Mutating a minibinder against a Mycobacteriales nucleotidyltransferase

The target was a nucleotidyltransferase from Mycobacteriales, possibly one domain of a larger protein. Its site spanned helices, loops and strands, with many arginines and an acidic loop.

Target sequence: MPIALTTLFPDGSVPDREWVLGQSIRFDPAAVRARLPDAAMWPDELDSVSAGSGRYRVVSRRDVFEVAARAVQDGSPIVAAQLHVACVVWGTSPGLTMVRALRPLSQPDAAEKLAKALAVVRTEGPVSAYKALSGRNRLKITGLAAGFFTKFLYFGGYDANALTGRPLIYDSRVVDSLRRVTTEEWEIDGPADMYGRYLDLAADWAHDFDTTPDVIERALFGR

Starting binder, 87 residues: VDADDLTEEEIAEFEEFLDKNYPYFDLDGDGDLDGDWGDFAEANGYDPDSDDPEVRRIKREFYEEHKEQFRKDLAEFLESVEERRRQ

Co-folded model of the target and the binder:
């Protein structure tokens, strides 16, 4: 499905990927630490991110990719959980610390399932990982749905699947934008085949505009 | 009142509200509602992967109607905080 460049990029130019990597949010480290089910789930990289105003610090996509690189290298359940914490912190409002967004980590097997999901996204691909985390499938973690688990898949798997489709964030904002841009029915927390179609569209548009799929995703997030 | 300017006590108050009224939902990074259809479906006896049109309708209502109501509830909460701070 072709799309006009100005539909995604109203000023007529495609941003450099640094625009994506620099996307940042403020967070309160003390508030996050207080809500972790296990103190060992704190990713140490969050202690070195930029200072913000007062009690806040600033975390970017680039910072979360640093945690992802360590999680990929380590492979352990606890470091996979640390990656998920970084994804939540980057992905949630700083003023309402997301206790509920961290709740999946209280499930006894959550860290093991996250480590397995990381391996699946890197070896079998993003659609397989999405399916495994969905519905009644083997890696489903209570309280964790596509809006947040696709953040985990994005950061953990983006560099692994360059030719077969890279994982991307599929949250309610992206879904709303896809509905407007394609005039098709897209579902929040939709089936894995729908996620696969989204990834194919994003890859095709990225190719058409000589950019990367996560530049397309951030443009959809902003639409 | 900006959601980013809430005190720790105000945040706890809102989290308690979410636990009571939106048990299958969280906020995303922009403060919109996100949900776990899988957990909701299991709790209510639906197959979360069903193609049954009625189940698909219920899933749509789960997301779309709660999202609209939440925007109203959040706006009311932020206004009530602002009103209390003016007094």
């Amino acid at each position: 499905m072709p799309i006009a460049l100005t539909t995604l990029f109203p000023d007529g130019s495609v941003p450099d990927r640094e625009w994506v990597l620099g996307q940042s949010i403020r967070f309160d480290p003390a508030a996050v630490r207080a809500r972790l089910p296990d103190a060992a789930m704190w990713p140490d990289e969050l202690d070195s991110v930029s200072a913000g105003s007062g009690r806040y610090r600033v975390v970017s996509r680039r910072d979360v990719f640093e945690v992802a690189a360590r999680a990929v290298q380590d492979g352990s359940p606890i470091v996979a959980a640390q990656l998920h914490v970084a994804c939540v912190v980057w992905g949630t409002s700083p003023g309402l610390t997301m206790v509920r967004a961290l709740r999946p980590l209280s499930q006894p097997d959550a860290a093991e399932k996250l480590a397995k999901a990381l391996a699946v996204v890197r070896t079998e691909g993003p659609v397989s990982a999405y399916k495994a985390l969905s519905g009644r499938n083997r890696l489903k973690i209570t309280g964790l749905a596509a809006g947040f688990f696709t953040k985990f898949l994005y950061f953990g798997g983006y560099d692994a699947n360059a030719l077969t489709g890279r994982p991307l964030i599929y949250d309610s904002r992206v879904v709303d934008s896809l509905r407007r841009v394609t005039t098709e029915e897209w579902e929040i927390d939709g089936p894995a085949d729908m996620y696969g179609r989204y990834l194919d569209l994003a890859a095709d548009w990225a190719h058409d505009f000589d950019t990367t799929p996560d530049v397309i995703e951030r443009a959809l997030f902003g639409r | 009142v900006d959601a980013d300017d809430l005190t720790e006590e105000e945040i706890a108050e809102f989290e308690e509200f979410l636990d009571k009224n939106y048990p299958y939902f969280d906020l995303d990074g922009d403060g919109d509602l996100d949900g776990d259809w899988g957990d909701f479906a299991e709790a209510n006896g639906y197959d979360p992967d069903s193609d049954d049109p009625e189940v698909r309708r219920i899933k749509r209502e789960f997301y779309e109607e709660h999202k609209e109501q939440f925007r109203k509830d959040l706006a009311e909460f932020l206004e009530s905080v602002e009103e209390r701070r003016r007094q």

All structures and effects described here were computed, not measured. Each design was compared with the template, the best binder up to that point.

The first design combined D26E and D28G in the binder's first strand. D26 had rested against target R100, and D28 had lain near the like-charged target D171. The pair was a probable improvement in binding and became the template. E26 now lay against target F148, while G28 only grazed the target. Longer reach or relief of repulsion may have helped, but neither mutation was tested alone.

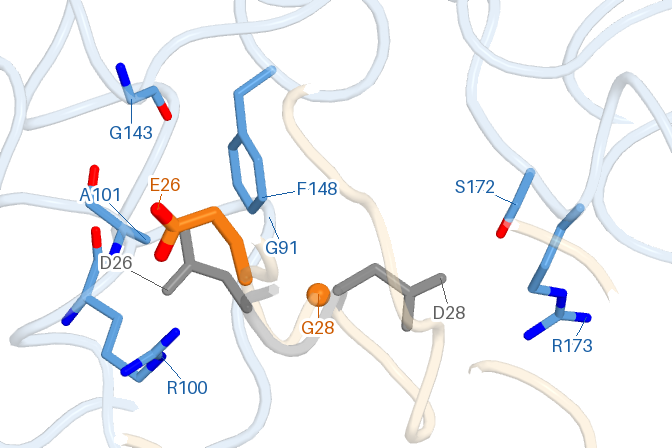
D26E and D28G near target G91, R100 and F148, with old side chains gray, new ones orange and target residues blue. Here and below, any dashes link polar atoms that lie close in one sampled model; the text goes by what most predictions agree on, which may be fewer bonds.

K59F replaced a lysine in the binder's third helix that formed a salt bridge with target E187 and a hydrogen bond to the target D189 backbone. Predicted affinity improved greatly, and the mutation was kept. F59 made no stable contact, but binder D32, D34 and W37 gained polar contacts with target R173, S172 and I188, respectively, while binder L27 and Y63 lost contacts. The benefit was perhaps indirect, through a change in how the binder sat.

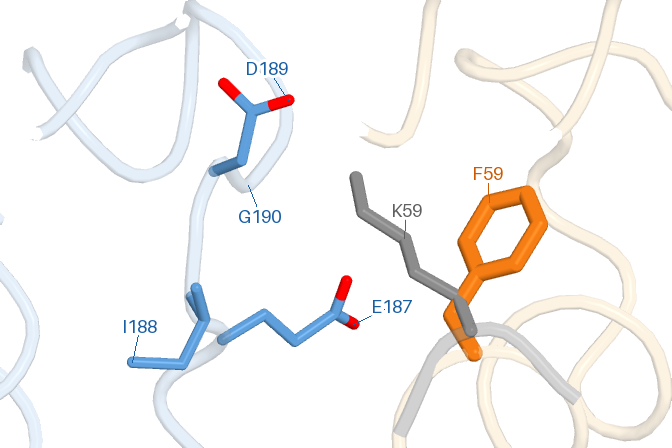
K59F beside target E187, I188 and D189.

G35F put a ring in the binder's second strand, where glycine had brushed target A145, I188 and D189. Introducing it gave a large decline in predicted binding, and the template stood. F35 touched those residues just as lightly, while binder E15, Y22 and E26 lost contacts. The position may need glycine's small size or backbone freedom.

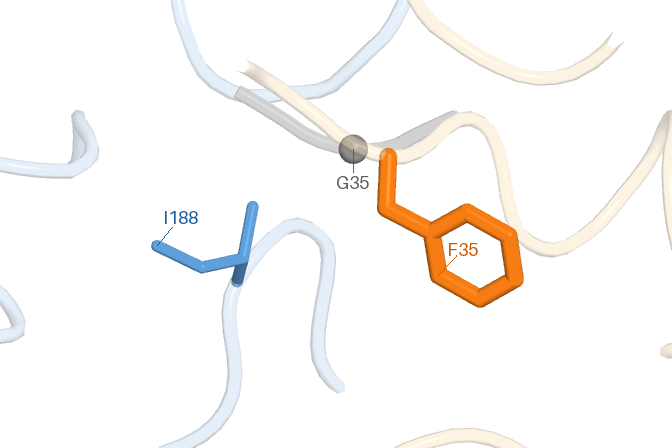
G35F beside target I188.

D4E and D32E lengthened two binder acids, in the opening loop and second strand, that paired with target R26 and R173, respectively. For binding this was a probable wash, and neither was kept. E32 preserved its salt bridge, whereas E4 lost its own but stayed against target P94, suggesting that the bridge to R26 mattered little.

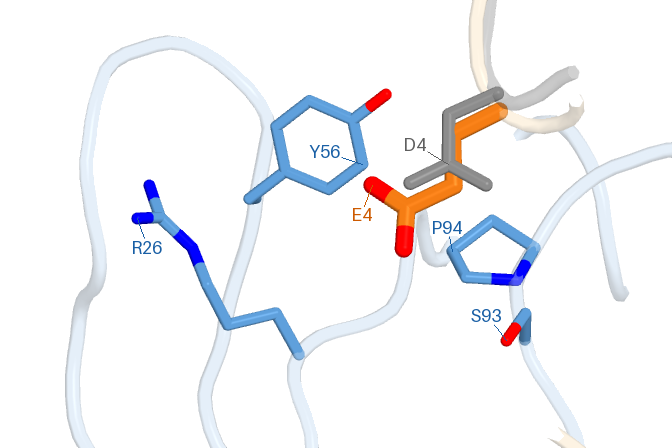
D4E near target R26, Y56 and P94.

L27R changed a leucine in the binder's first strand that lay against target T97 and R100. Modelled affinity declined sharply, so leucine stayed. R27 touched the same residues, but binder D30 lost a backbone hydrogen bond to target S93. A positive charge beside target R100 was probably unfavorable.

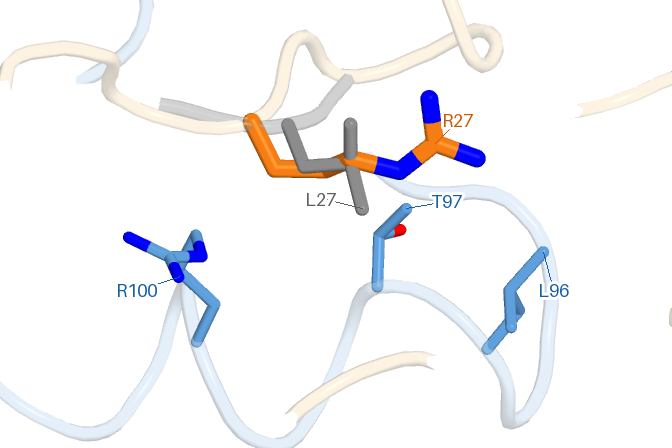
L27R near target L96, T97 and R100.

D36A trimmed a binder loop aspartate that formed a salt bridge with target K140, touched target A145 and lay near the acidic target D189. The result was a large decline in predicted binding, and it was discarded. The binder could not be placed reliably, so no new contacts could be read. Losing the bridge apparently outweighed any relief of repulsion.

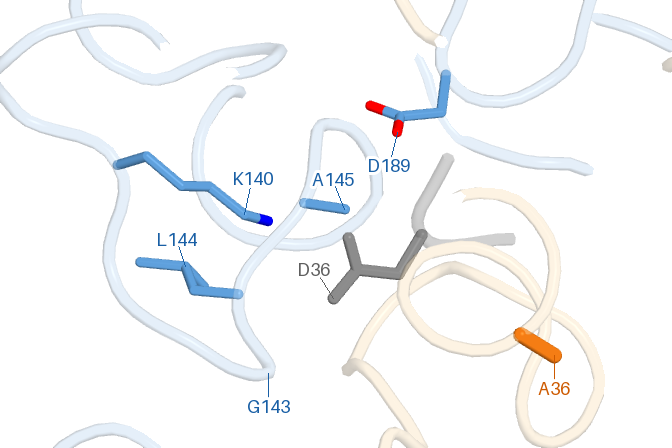
D36A laid onto the template's pose, near target K140, A145 and D189.

D36L exchanged the same partner of target K140 for a hydrophobic residue of similar size. This was a probable impairment, a severe one, and aspartate stayed. Again the binder's placement was uncertain. Bulk alone did not seem to substitute for the carboxylate.

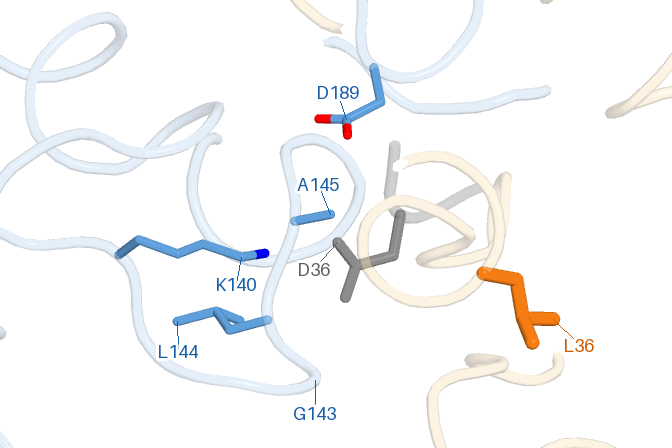
D36L laid onto the template's pose, near target K140 and A145.

D34F and G35R altered neighbors in the binder's second strand. D34 had hydrogen-bonded to target S172, and G35 had skimmed target A145, I188 and D189. Predicted affinity declined steeply, and both were dropped. F34 traded the hydrogen bonds for packing against target A145, G147 and I188, while R35 made little contact. Either the lost bonds or the lost glycine could have been responsible.

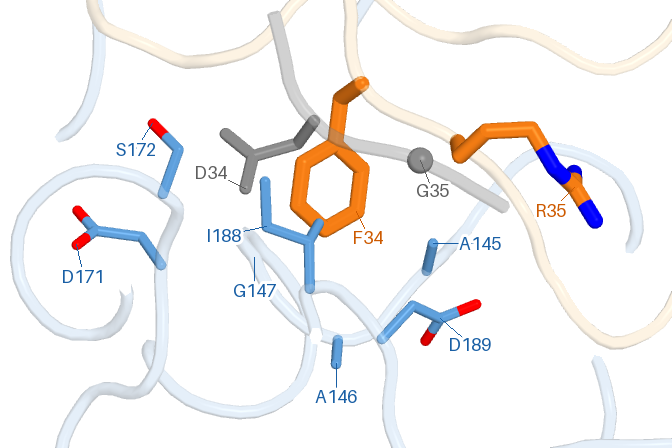
D34F and G35R near target A145, G147, S172 and I188.

D4V removed the acid in the binder's opening loop that met target R26 and P94. It brought no real shift in predicted binding and was not kept. V4 had no lasting contact, but binder D5 engaged target R55 and Y56, possibly compensating.

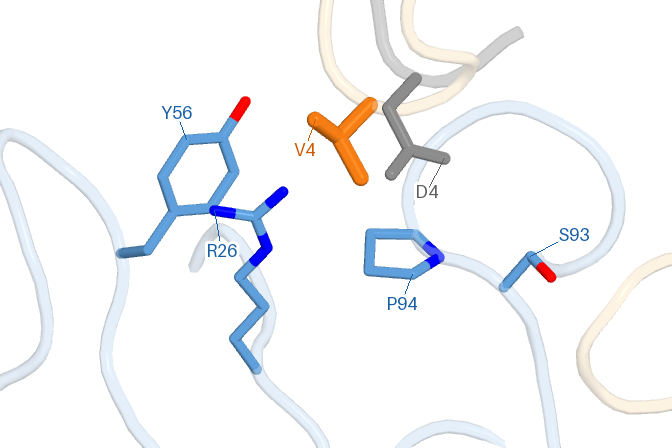
D4V near target R26, Y56 and P94.

D19K reversed a charge in the binder's first helix that had bridged target R100 and R103. A large impairment was predicted, and the template was unchanged. K19 only grazed R100, and binder E15, E26 and G29 lost contacts too. Replacing attraction with repulsion probably unsettled this side of the interface.

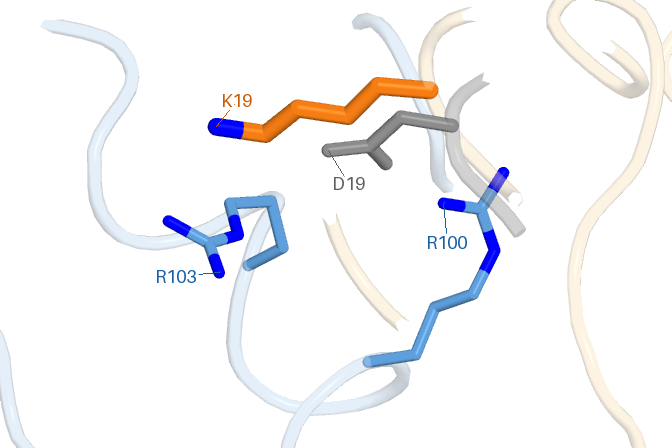
D19K beside target R100 and R103.

F25W enlarged a residue in the binder's first strand that lightly touched target R100, while D36Q put an amide in place of the acid paired with target K140. Together they gave a large decline in computed binding and were discarded. No dependable placement emerged. The effect of W25 could not be separated, but the result matched the other losses of charge at binder position 36.

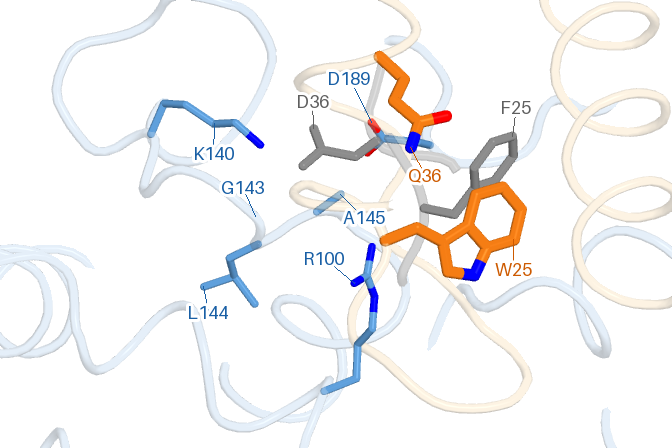
F25W and D36Q laid onto the template's pose, near target R100 and K140.

G29R added a long side chain where the binder's first strand made a backbone hydrogen bond with target G91. Predicted affinity improved, and this design became the template. R29 kept that bond, added one to the target W90 backbone, and lay against target I25, W90, G91 and T92. Arginine probably suited the spot because its hydrocarbon stem can pack while its tip donates hydrogen bonds.

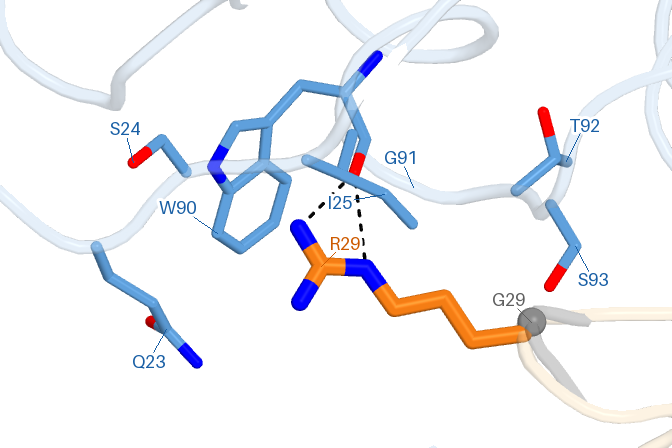
G29R near target I25, W90, G91 and T92.

G35F was then made on the new template, where the glycine still brushed target A145, I188 and D189. It was a probable impairment and was set aside. The ring again found no firm contact, and binder I11 and E26 lost contacts despite gains elsewhere. This supported a structural role for the glycine.

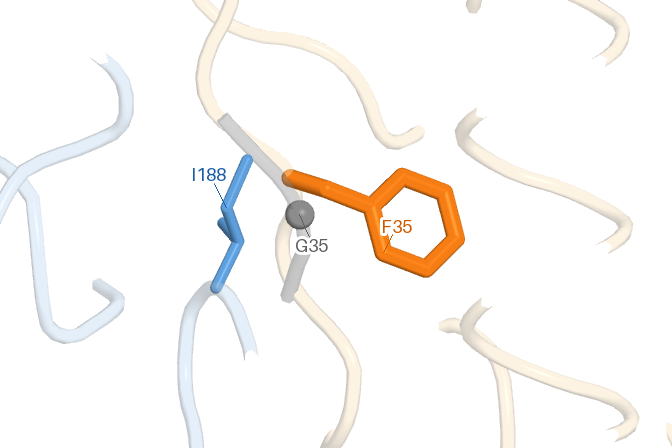
G35F on the new template, beside target I188.

D49N neutralized a binder loop residue in glancing contact with target K131, G135, R136 and N137. Modelled affinity held steady, and the template stayed. N49 hydrogen-bonded to target N137 and the R136 backbone. Such bonds may merely have replaced bonds to water.

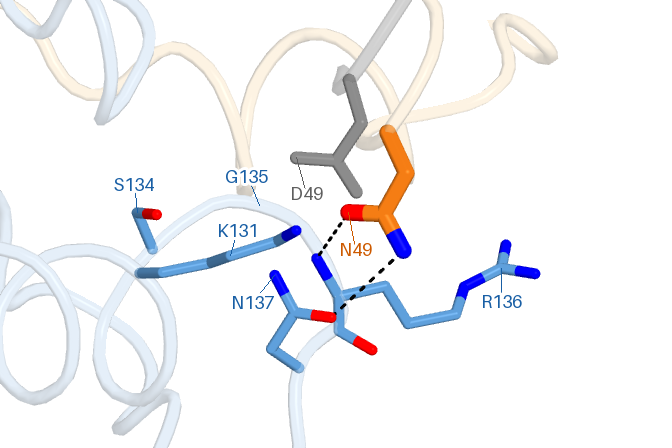
D49N near target K131, R136 and N137.

W37F and D51E came together. W37, in the binder's second helix, had packed against and hydrogen-bonded with target I188 and D189, while binder loop residue D51 had no stable partner. Introducing them gave no clear shift in predicted binding, and neither was retained. F37 kept its contacts with D189 but lost I188, and E51 reached target P191, near the acidic D193. Small gains and losses may have cancelled.

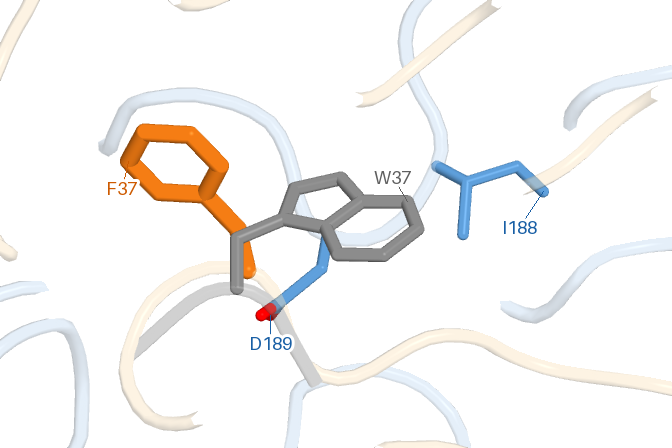
W37F beside target I188 and D189.

D51E alone lengthened that unengaged loop acid in the binder. It was a probable wash and was not kept. E51 made no lasting contact, and its neutrality suggested that W37F had also been tolerated in its own right.

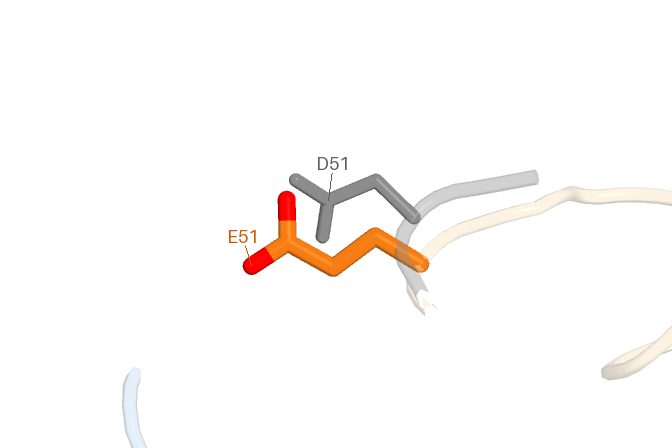
D51E, with no target residue close enough to be drawn.

A12D placed an acid in the binder's first helix, where alanine had no regular contact with the target. Predicted affinity held steady, leaving the template as it was. D12 formed a salt bridge with target R35, perhaps too exposed to water to add much.

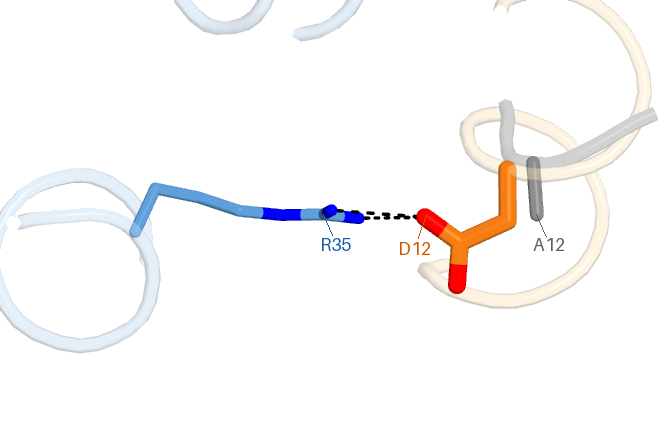
A12D beside target R35.

The best design carried D26E, D28G, G29R and K59F. It was predicted to bind far better than the starting binder, with a confidently modelled interface.

Final binder: VDADDLTEEEIAEFEEFLDKNYPYFELGRDGDLDGDWGDFAEANGYDPDSDDPEVRRIFREFYEEHKEQFRKDLAEFLESVEERRRQ

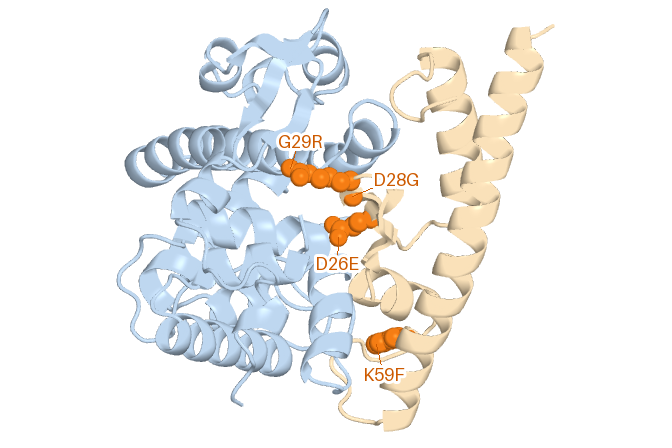
The final complex, with the target pale blue, the binder pale orange and side chains that differ from the start as orange spheres.

Against this target, the predictions favor binder acids at position 19, facing target R100 and R103, and at 36, facing target K140. In the binder's strands they favor leucine at 27, glycine at 35 and an arginine at 29 that reaches target W90. Binder E26 and G28 are supported as a pair, and D34, bonded to target S172, seems worth keeping, though it was never changed alone. Phenylalanine is strongly favored over lysine at binder position 59, for reasons its own contacts do not explain.

The predictions argue against positive charge beside target R100, a neutral residue at binder position 36 and bulk at 35. Binder positions 4, 12, 32, 37, 49 and 51 tolerated the mutations tried, and an extra salt bridge or hydrogen bond there did not by itself raise predicted affinity.